The target is the bacterial 5-methylcytosine-specific restriction enzyme B.

Target sequence, possibly a single domain: MKLEELSEILKDKYQNAPKNERVVNIHIFGIEYGEIIKKNNYKVSQIIKLAEMKKSYTVELSKGIKLSQFAKLKSSTR

Starting nanobody, numbered sequentially along the chain: DVQLQASGGGSVQAGGSLRLSCVASQNVGDYFYSGWYRQVPGSQRERVALIGEDEPFYAGSVEGRFTISRDNAKNSIYLQMNNLKPEDSAVYYCRALDDDDYWGQGTQVTVSS

Here is the predicted structure of the unmutated complex.
């Protein structure tokens, strides 16, 4: 999966999220794609930049990626 | 509070060059990400180029022809546009992104065939 594709997915999740769930959706993205991001050694700052999101959200994406080691999404069919 | 002023637009013939400038009124040296967007009337605003800590990003339609740069001492970002095509005609907007989102009023670029 390309860096630009990941950034577009993040952008869509952020923009379509209810206002009070925007940060939660950044965390959800990080849980969902954290292994892909780590495997490809993608920079969190570059993902946030290409998603056209505020610099401060780099911290929230990093939290979501860290959470991927300990949690998975409820809507998983596995 | 922060005002972005875009300039450098104008009319040129296809194959020509223009250099856009965007100057911030204050605090642009603190912005983490900035860039250029363009819009043709009746269409969505499209991302042209971004610059930040990492390598610049370019839209595929302008890669190899446009170069984004910045001069933090002058609180400015620039877009060097070479080998211009009629398809590049649009209003060009600069944007500064950090914890706040700031836009310039735009500068018109018109490329005649």

All structures and changes in binding described here are computed predictions, not measurements.

The first candidate, Y33V/D98S, alters CDR1 and CDR3 of a starting binder that has no reliable pose from which to read contacts. The modelled interface improves, and this becomes the working design. Val33 rests against target Lys49, while the Ser98 backbone hydrogen-bonds to that of target Lys55. Either mutation could be responsible.

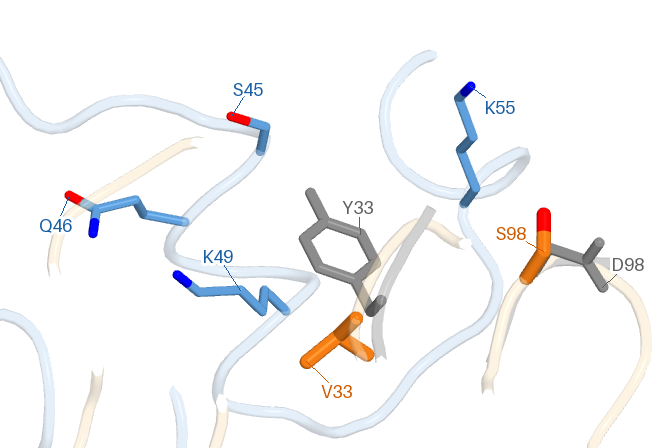
Y33V/D98S near target Lys49 and Lys55, with old side chains gray, new ones orange and target residues blue. In every panel, a dashed line is a polar contact in that particular model; the text goes by what most predictions agree on, which may be fewer bonds.

F57L/S98W replaces Ser98 along with CDR2's Phe57, which lies against target Glu4 and Leu50. The pair is expected to reduce affinity and is dropped. No dependable pose remains, perhaps because leucine covers less surface or tryptophan crowds the backbone pairing.

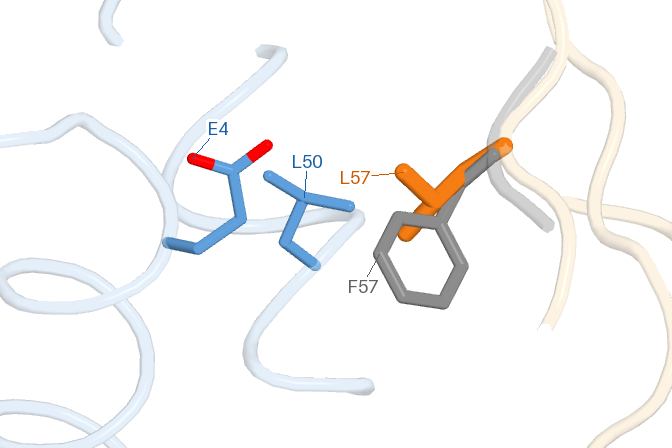
F57L beside target Glu4 and Leu50.

In F32R/D54H/F57I, Phe57 changes together with Phe32, which touches target Ser45, Ile48, Lys49 and Lys55, and Asp54, which contacts target Gln46 and forms a salt bridge with Lys43. The modelled interface deteriorates sharply, leaving no credible pose. Adding positive charge and removing an acid plausibly suits these lysines poorly, though the lost rings may also matter.

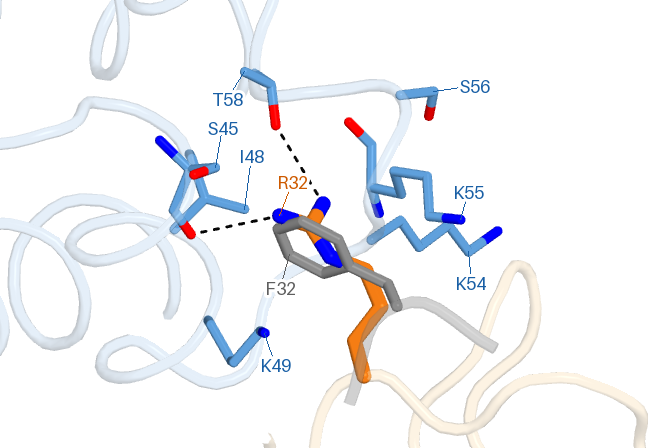
F32R near target Ile48, Lys49 and Lys55.

V33E/F57R puts charges in place of Val33, against target Lys49, and Phe57, against target Glu4 and Leu50. A large reduction in affinity is expected. The pose becomes uncertain even though each new charge opposes a nearby one, suggesting that charge matching cannot replace the nonpolar contact of at least one position.

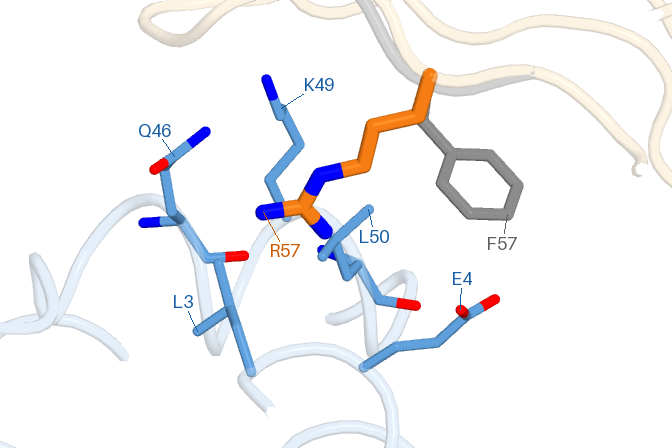
F57R, laid onto the earlier pose, near target Glu4 and Leu50.

The next candidate, V33W/G52Q/D54S, enlarges Val33 and Gly52, which respectively contact and graze target Lys49, and removes the Asp54 salt bridge to target Lys43. The modelled interface deteriorates, so the working design stands. Without a trustworthy pose, crowding around Lys49 is only a possible explanation.

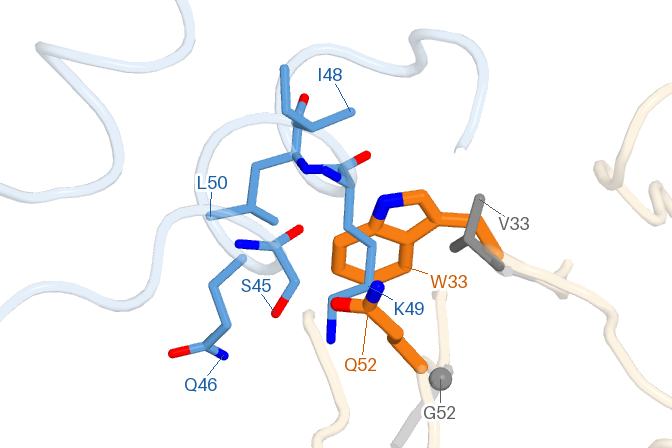
V33W/G52Q, laid onto the earlier pose, around target Lys49.

G52V alone adds a small branched side chain where glycine only grazes target Lys49. It is expected to enhance affinity and is carried forward. Val52 meets target Lys49 and Leu50, probably filling a gap beside their hydrocarbon portions. The loop's contacts also shift: binder Glu53 gains a salt bridge to Lys49 and a hydrogen bond to Ser45, while Asp54 releases Lys43 and Gln46, and Glu55 loses a backbone hydrogen bond with Lys49.

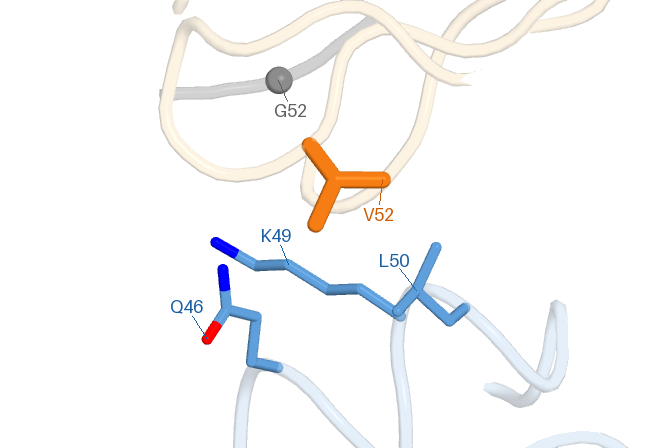
G52V beside target Lys49 and Leu50, with the old binder laid onto the new pose.

V52S/D99S exchanges that valine and CDR3's Asp99, which hydrogen-bonds to the side chain and backbone of target Ser56. Affinity is expected to fall steeply. No convincing pose survives; polar serine may be a poor substitute against target Leu50, but the two mutations are not separated.

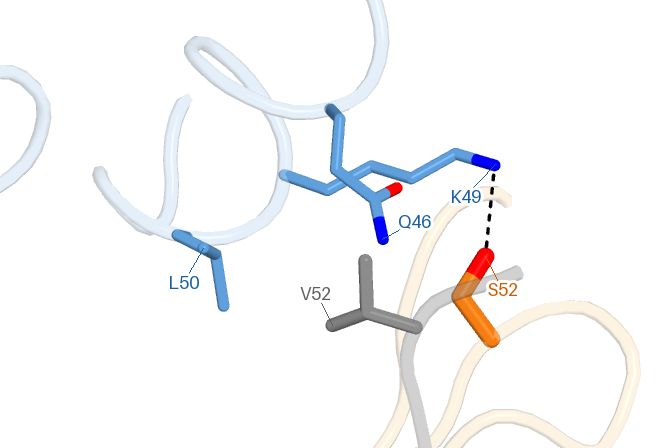
V52S near target Lys49 and Leu50.

D99Y changes only the aspartate bonded to target Ser56. The modelled interface deteriorates, and aspartate stays. Tyr99 leans on target Lys55 and Ser56 without the hydrogen bonds. Binder Leu97 gains contact with target Lys54, but Phe32 loses it and Val52 leaves Leu50, so the bulky ring may unsettle the wider fit.

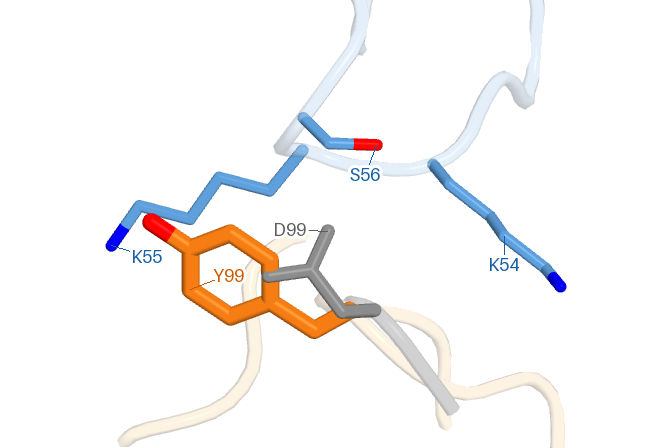
D99Y beside target Lys55 and Ser56.

F32T/L50W shrinks Phe32, now against target Ile48, Lys49, Lys54 and Lys55, and enlarges the binder's Leu50, which touches target Glu52. This is expected to reduce affinity greatly. The binder cannot be placed reliably, which could reflect a cavity at one site or crowding at the other.

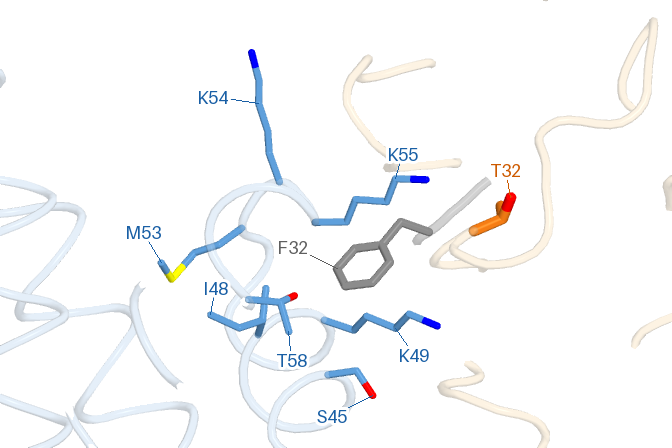
F32T near target Ile48, Lys49, Lys54 and Lys55.

With F32I/D99G, the same ring gives way to an aliphatic group, and the side chain bonded to target Ser56 disappears. The modelled interface deteriorates severely and has no settled pose. Isoleucine may lack the ring's reach, or glycine may loosen CDR3.

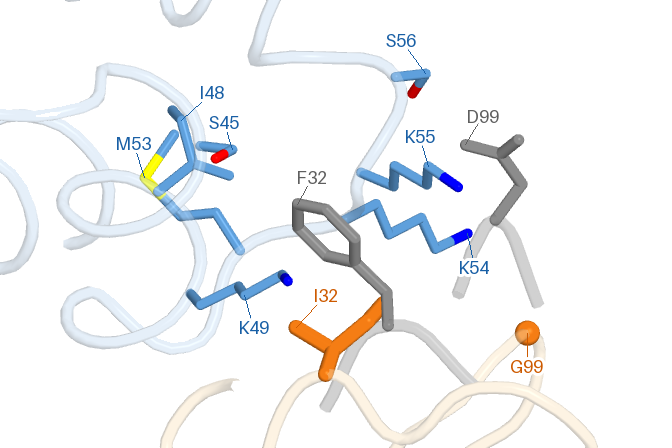
F32I/D99G near target Lys49, Lys55 and Ser56.

V33N/D99E alters the binder residues touching target Lys49 and Ser56. Expected affinity is essentially unchanged, and the pair is not adopted. Asn33 keeps the Lys49 contact and hydrogen-bonds to its backbone, while Glu99 preserves the Ser56 bonds and reaches target Lys54. Both seem to do their predecessors' jobs.

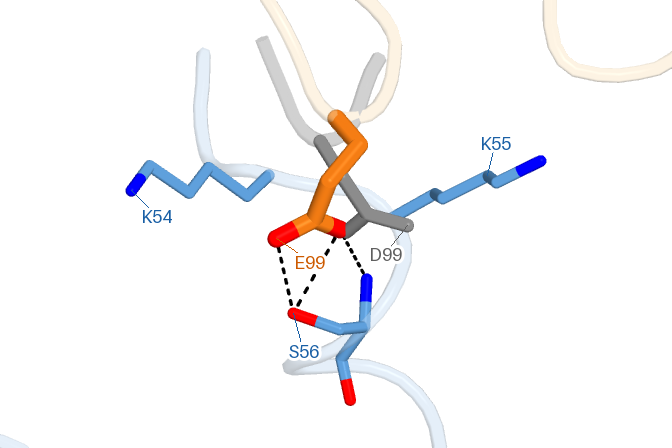
D99E beside target Lys54 and Ser56.

F32V/E53T/D99L removes the Phe32 ring, the Asp99 bonds to target Ser56, and Glu53, which forms salt bridges with target Lys43 and Lys49 and contacts Ser45 and Gln46. Expected affinity drops heavily. No clear pose remains, and losing acids beside a lysine-rich surface may compound the loss of the ring.

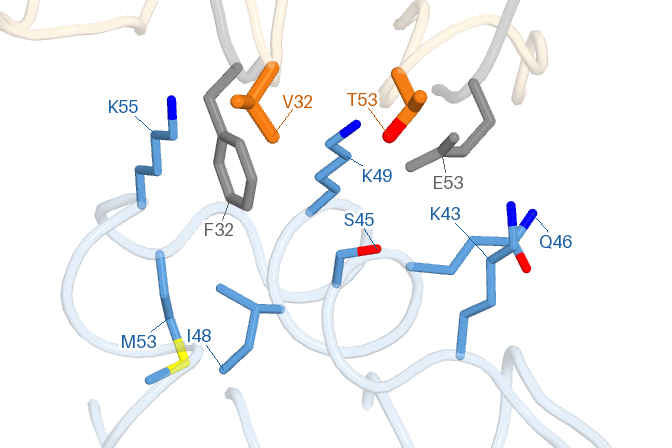
F32V/E53T, laid onto the earlier pose, near target Lys43, Lys49 and Lys55.

F32H/L97V puts a smaller, polar ring at Phe32, among the target lysines, and shortens Leu97, which touches target Glu52. The modelled interface deteriorates markedly, again without a reliable pose. Phenylalanine may be hard to replace, although every candidate lacking it also carries another mutation.

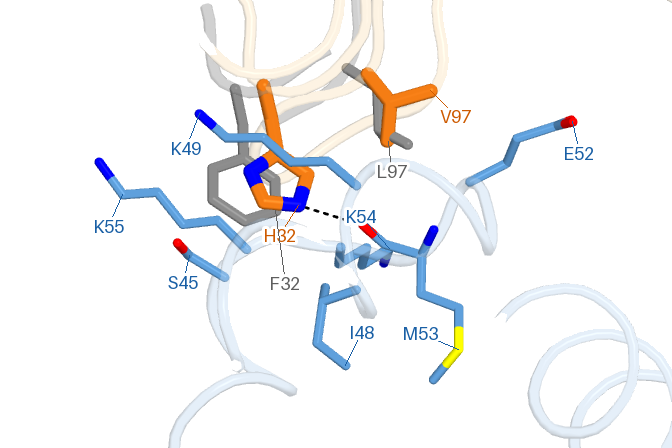
F32H/L97V near target Lys49, Glu52 and Lys55.

Y31D changes a CDR1 tyrosine that makes no lasting target contact. The modelled interface improves, giving a new working design. Asp31 forms a salt bridge with target Lys55, the likely source of the gain. Binder Asp30 adds a backbone hydrogen bond with target Lys49 and Glu55 bonds to Gln46, while Phe32 withdraws from Ile48, Lys49 and Lys54.

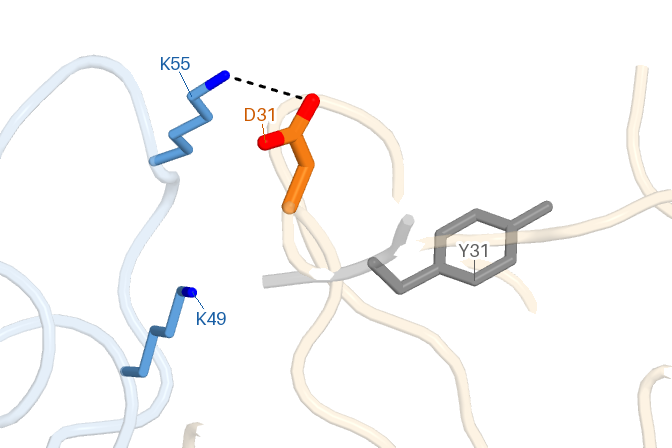
Y31D near target Lys49 and Lys55, with the old binder laid onto the new pose.

D31S then replaces the aspartate paired with target Lys55. It is expected to reduce affinity, so Asp31 is retained. Serine, like tyrosine, makes no persistent contact, suggesting that the benefit comes from the charge and not simply from a smaller side chain.

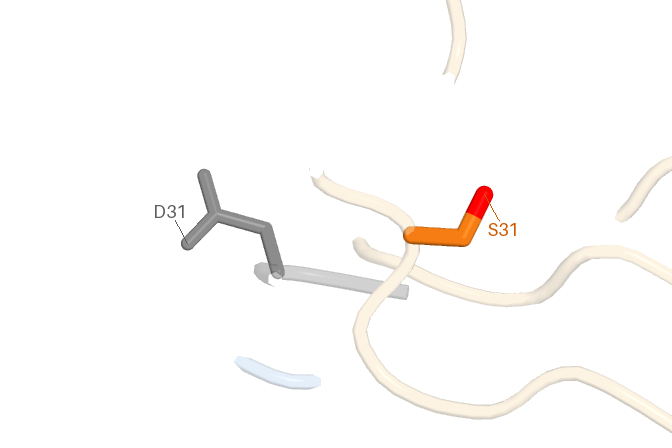
D31S, with the old binder laid onto the new pose and no target residue close enough to draw.

S34V/E53D/F57Y changes Ser34, which has no stable target contact; Glu53, which engages target Ser45, Gln46 and Lys49; and Phe57, which touches target Leu3, Glu4 and Leu50. The combination is expected to enhance affinity and becomes the working design. Val34 stays off the target, Asp53 keeps the Lys49 salt bridge and hydrogen-bonds to Gln46, and Tyr57 still covers Glu4 and Leu50. Framework Arg47 gains a salt bridge with target Glu8, while Asp30 loses its bond with Lys49, and Val52 and Glu55 leave Gln46. Keeping the acid and ring may permit a better fit, but no single mutation can be credited.

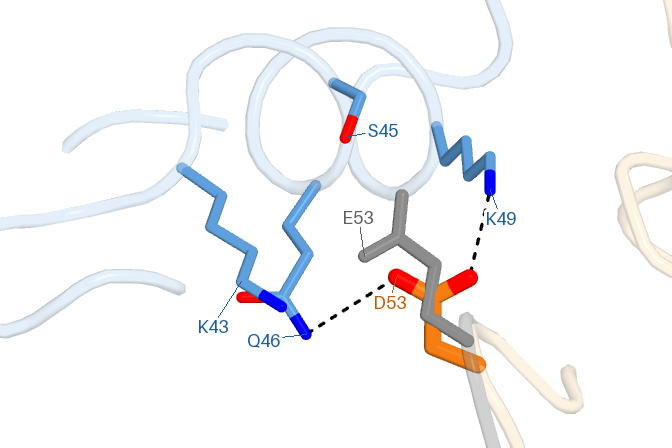
E53D near target Ser45, Gln46 and Lys49.

D54G removes a CDR2 side chain that no longer holds the target. The modelled interface is about the same, and the mutation is left out. Glycine makes no regular contact either, so the earlier salt bridge appears irrelevant to this pose.

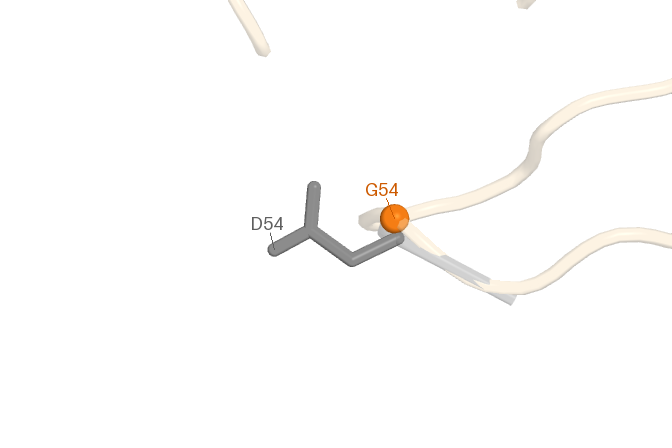
D54G, with no target residue close enough to draw.

D54G/E55K/D99S changes the disengaged binder residues Asp54 and Glu55, plus Asp99, which touches target Lys55 and bonds to Ser56. Expected affinity holds roughly level, and the working design is kept. Gly54 and Lys55 of the binder stay off the target, Ser99 only brushes target Lys54 and Lys55, and Leu97 gains contact with Lys54. The Ser56 bonds thus seem dispensable here, which hints that V52S drove the earlier V52S/D99S loss.

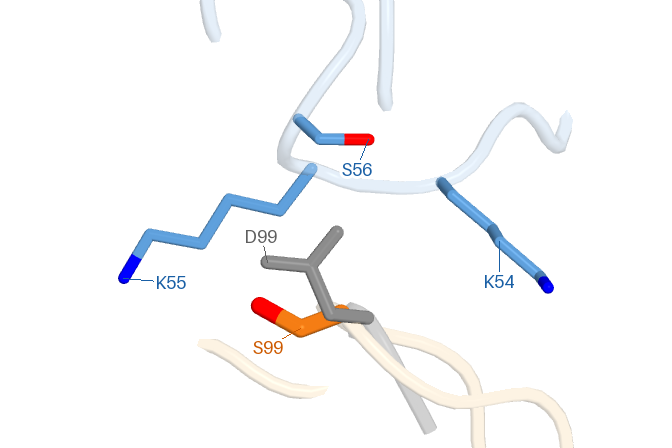
D99S near target Lys54, Lys55 and Ser56.

E55K alone reverses the charge of a binder residue with no sustained target contact. The modelled interface neither improves nor deteriorates appreciably, and glutamate stays. The lysine also makes no lasting contact, probably explaining the tolerance.

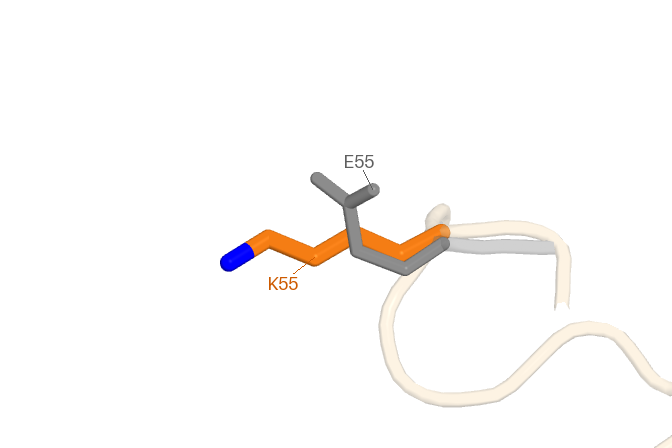
E55K, with no target residue close enough to draw.

The best design overall carries Y31D/Y33V/S34V/G52V/E53D/F57Y/D98S. It is expected to bind far better than the start, although its modelled interface is only moderately confident.

Final sequence: DVQLQASGGGSVQAGGSLRLSCVASQNVGDDFVVGWYRQVPGSQRERVALIVDDEPYYAGSVEGRFTISRDNAKNSIYLQMNNLKPEDSAVYYCRALSDDDYWGQGTQVTVSS

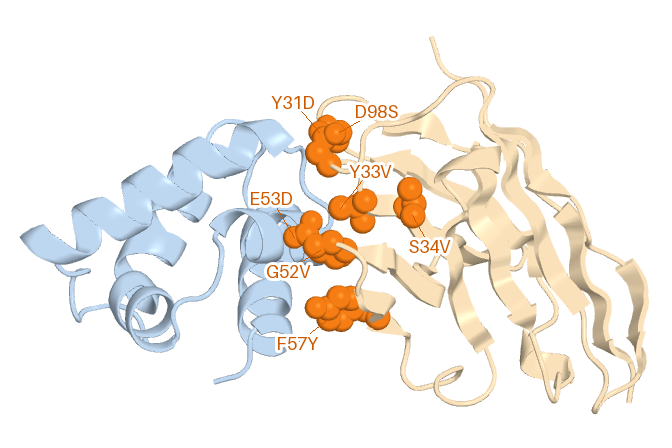
The final complex, with the target pale blue, the binder pale orange and side chains differing from the start as orange spheres.

Against this target, the predictions favor acids at binder positions 31 and 53, facing target Lys55 and Lys49, and a small hydrophobic residue at 52, against Lys49 and Leu50. These sit alongside a compact residue such as valine or asparagine at 33, an aromatic ring at 57 over Glu4 and Leu50, and Ser98 pairing its backbone with Lys55. Target Glu52 is surrounded by binder Tyr37, Arg47, Leu50, Arg95 and Leu97, with the arginines supplying salt bridges, though none of these is tested alone. Arg47 also pairs with target Glu8 but lies near the like charge of Lys11.

The predictions disfavor tyrosine at 99, where aspartate, glutamate or serine can be accommodated, and serine at 31. Less certainly, they argue against nonaromatic residues at 57, polar ones at 52 and replacing Phe32, despite its lack of contacts in the final model. Binder positions 54 and 55 appear free to vary.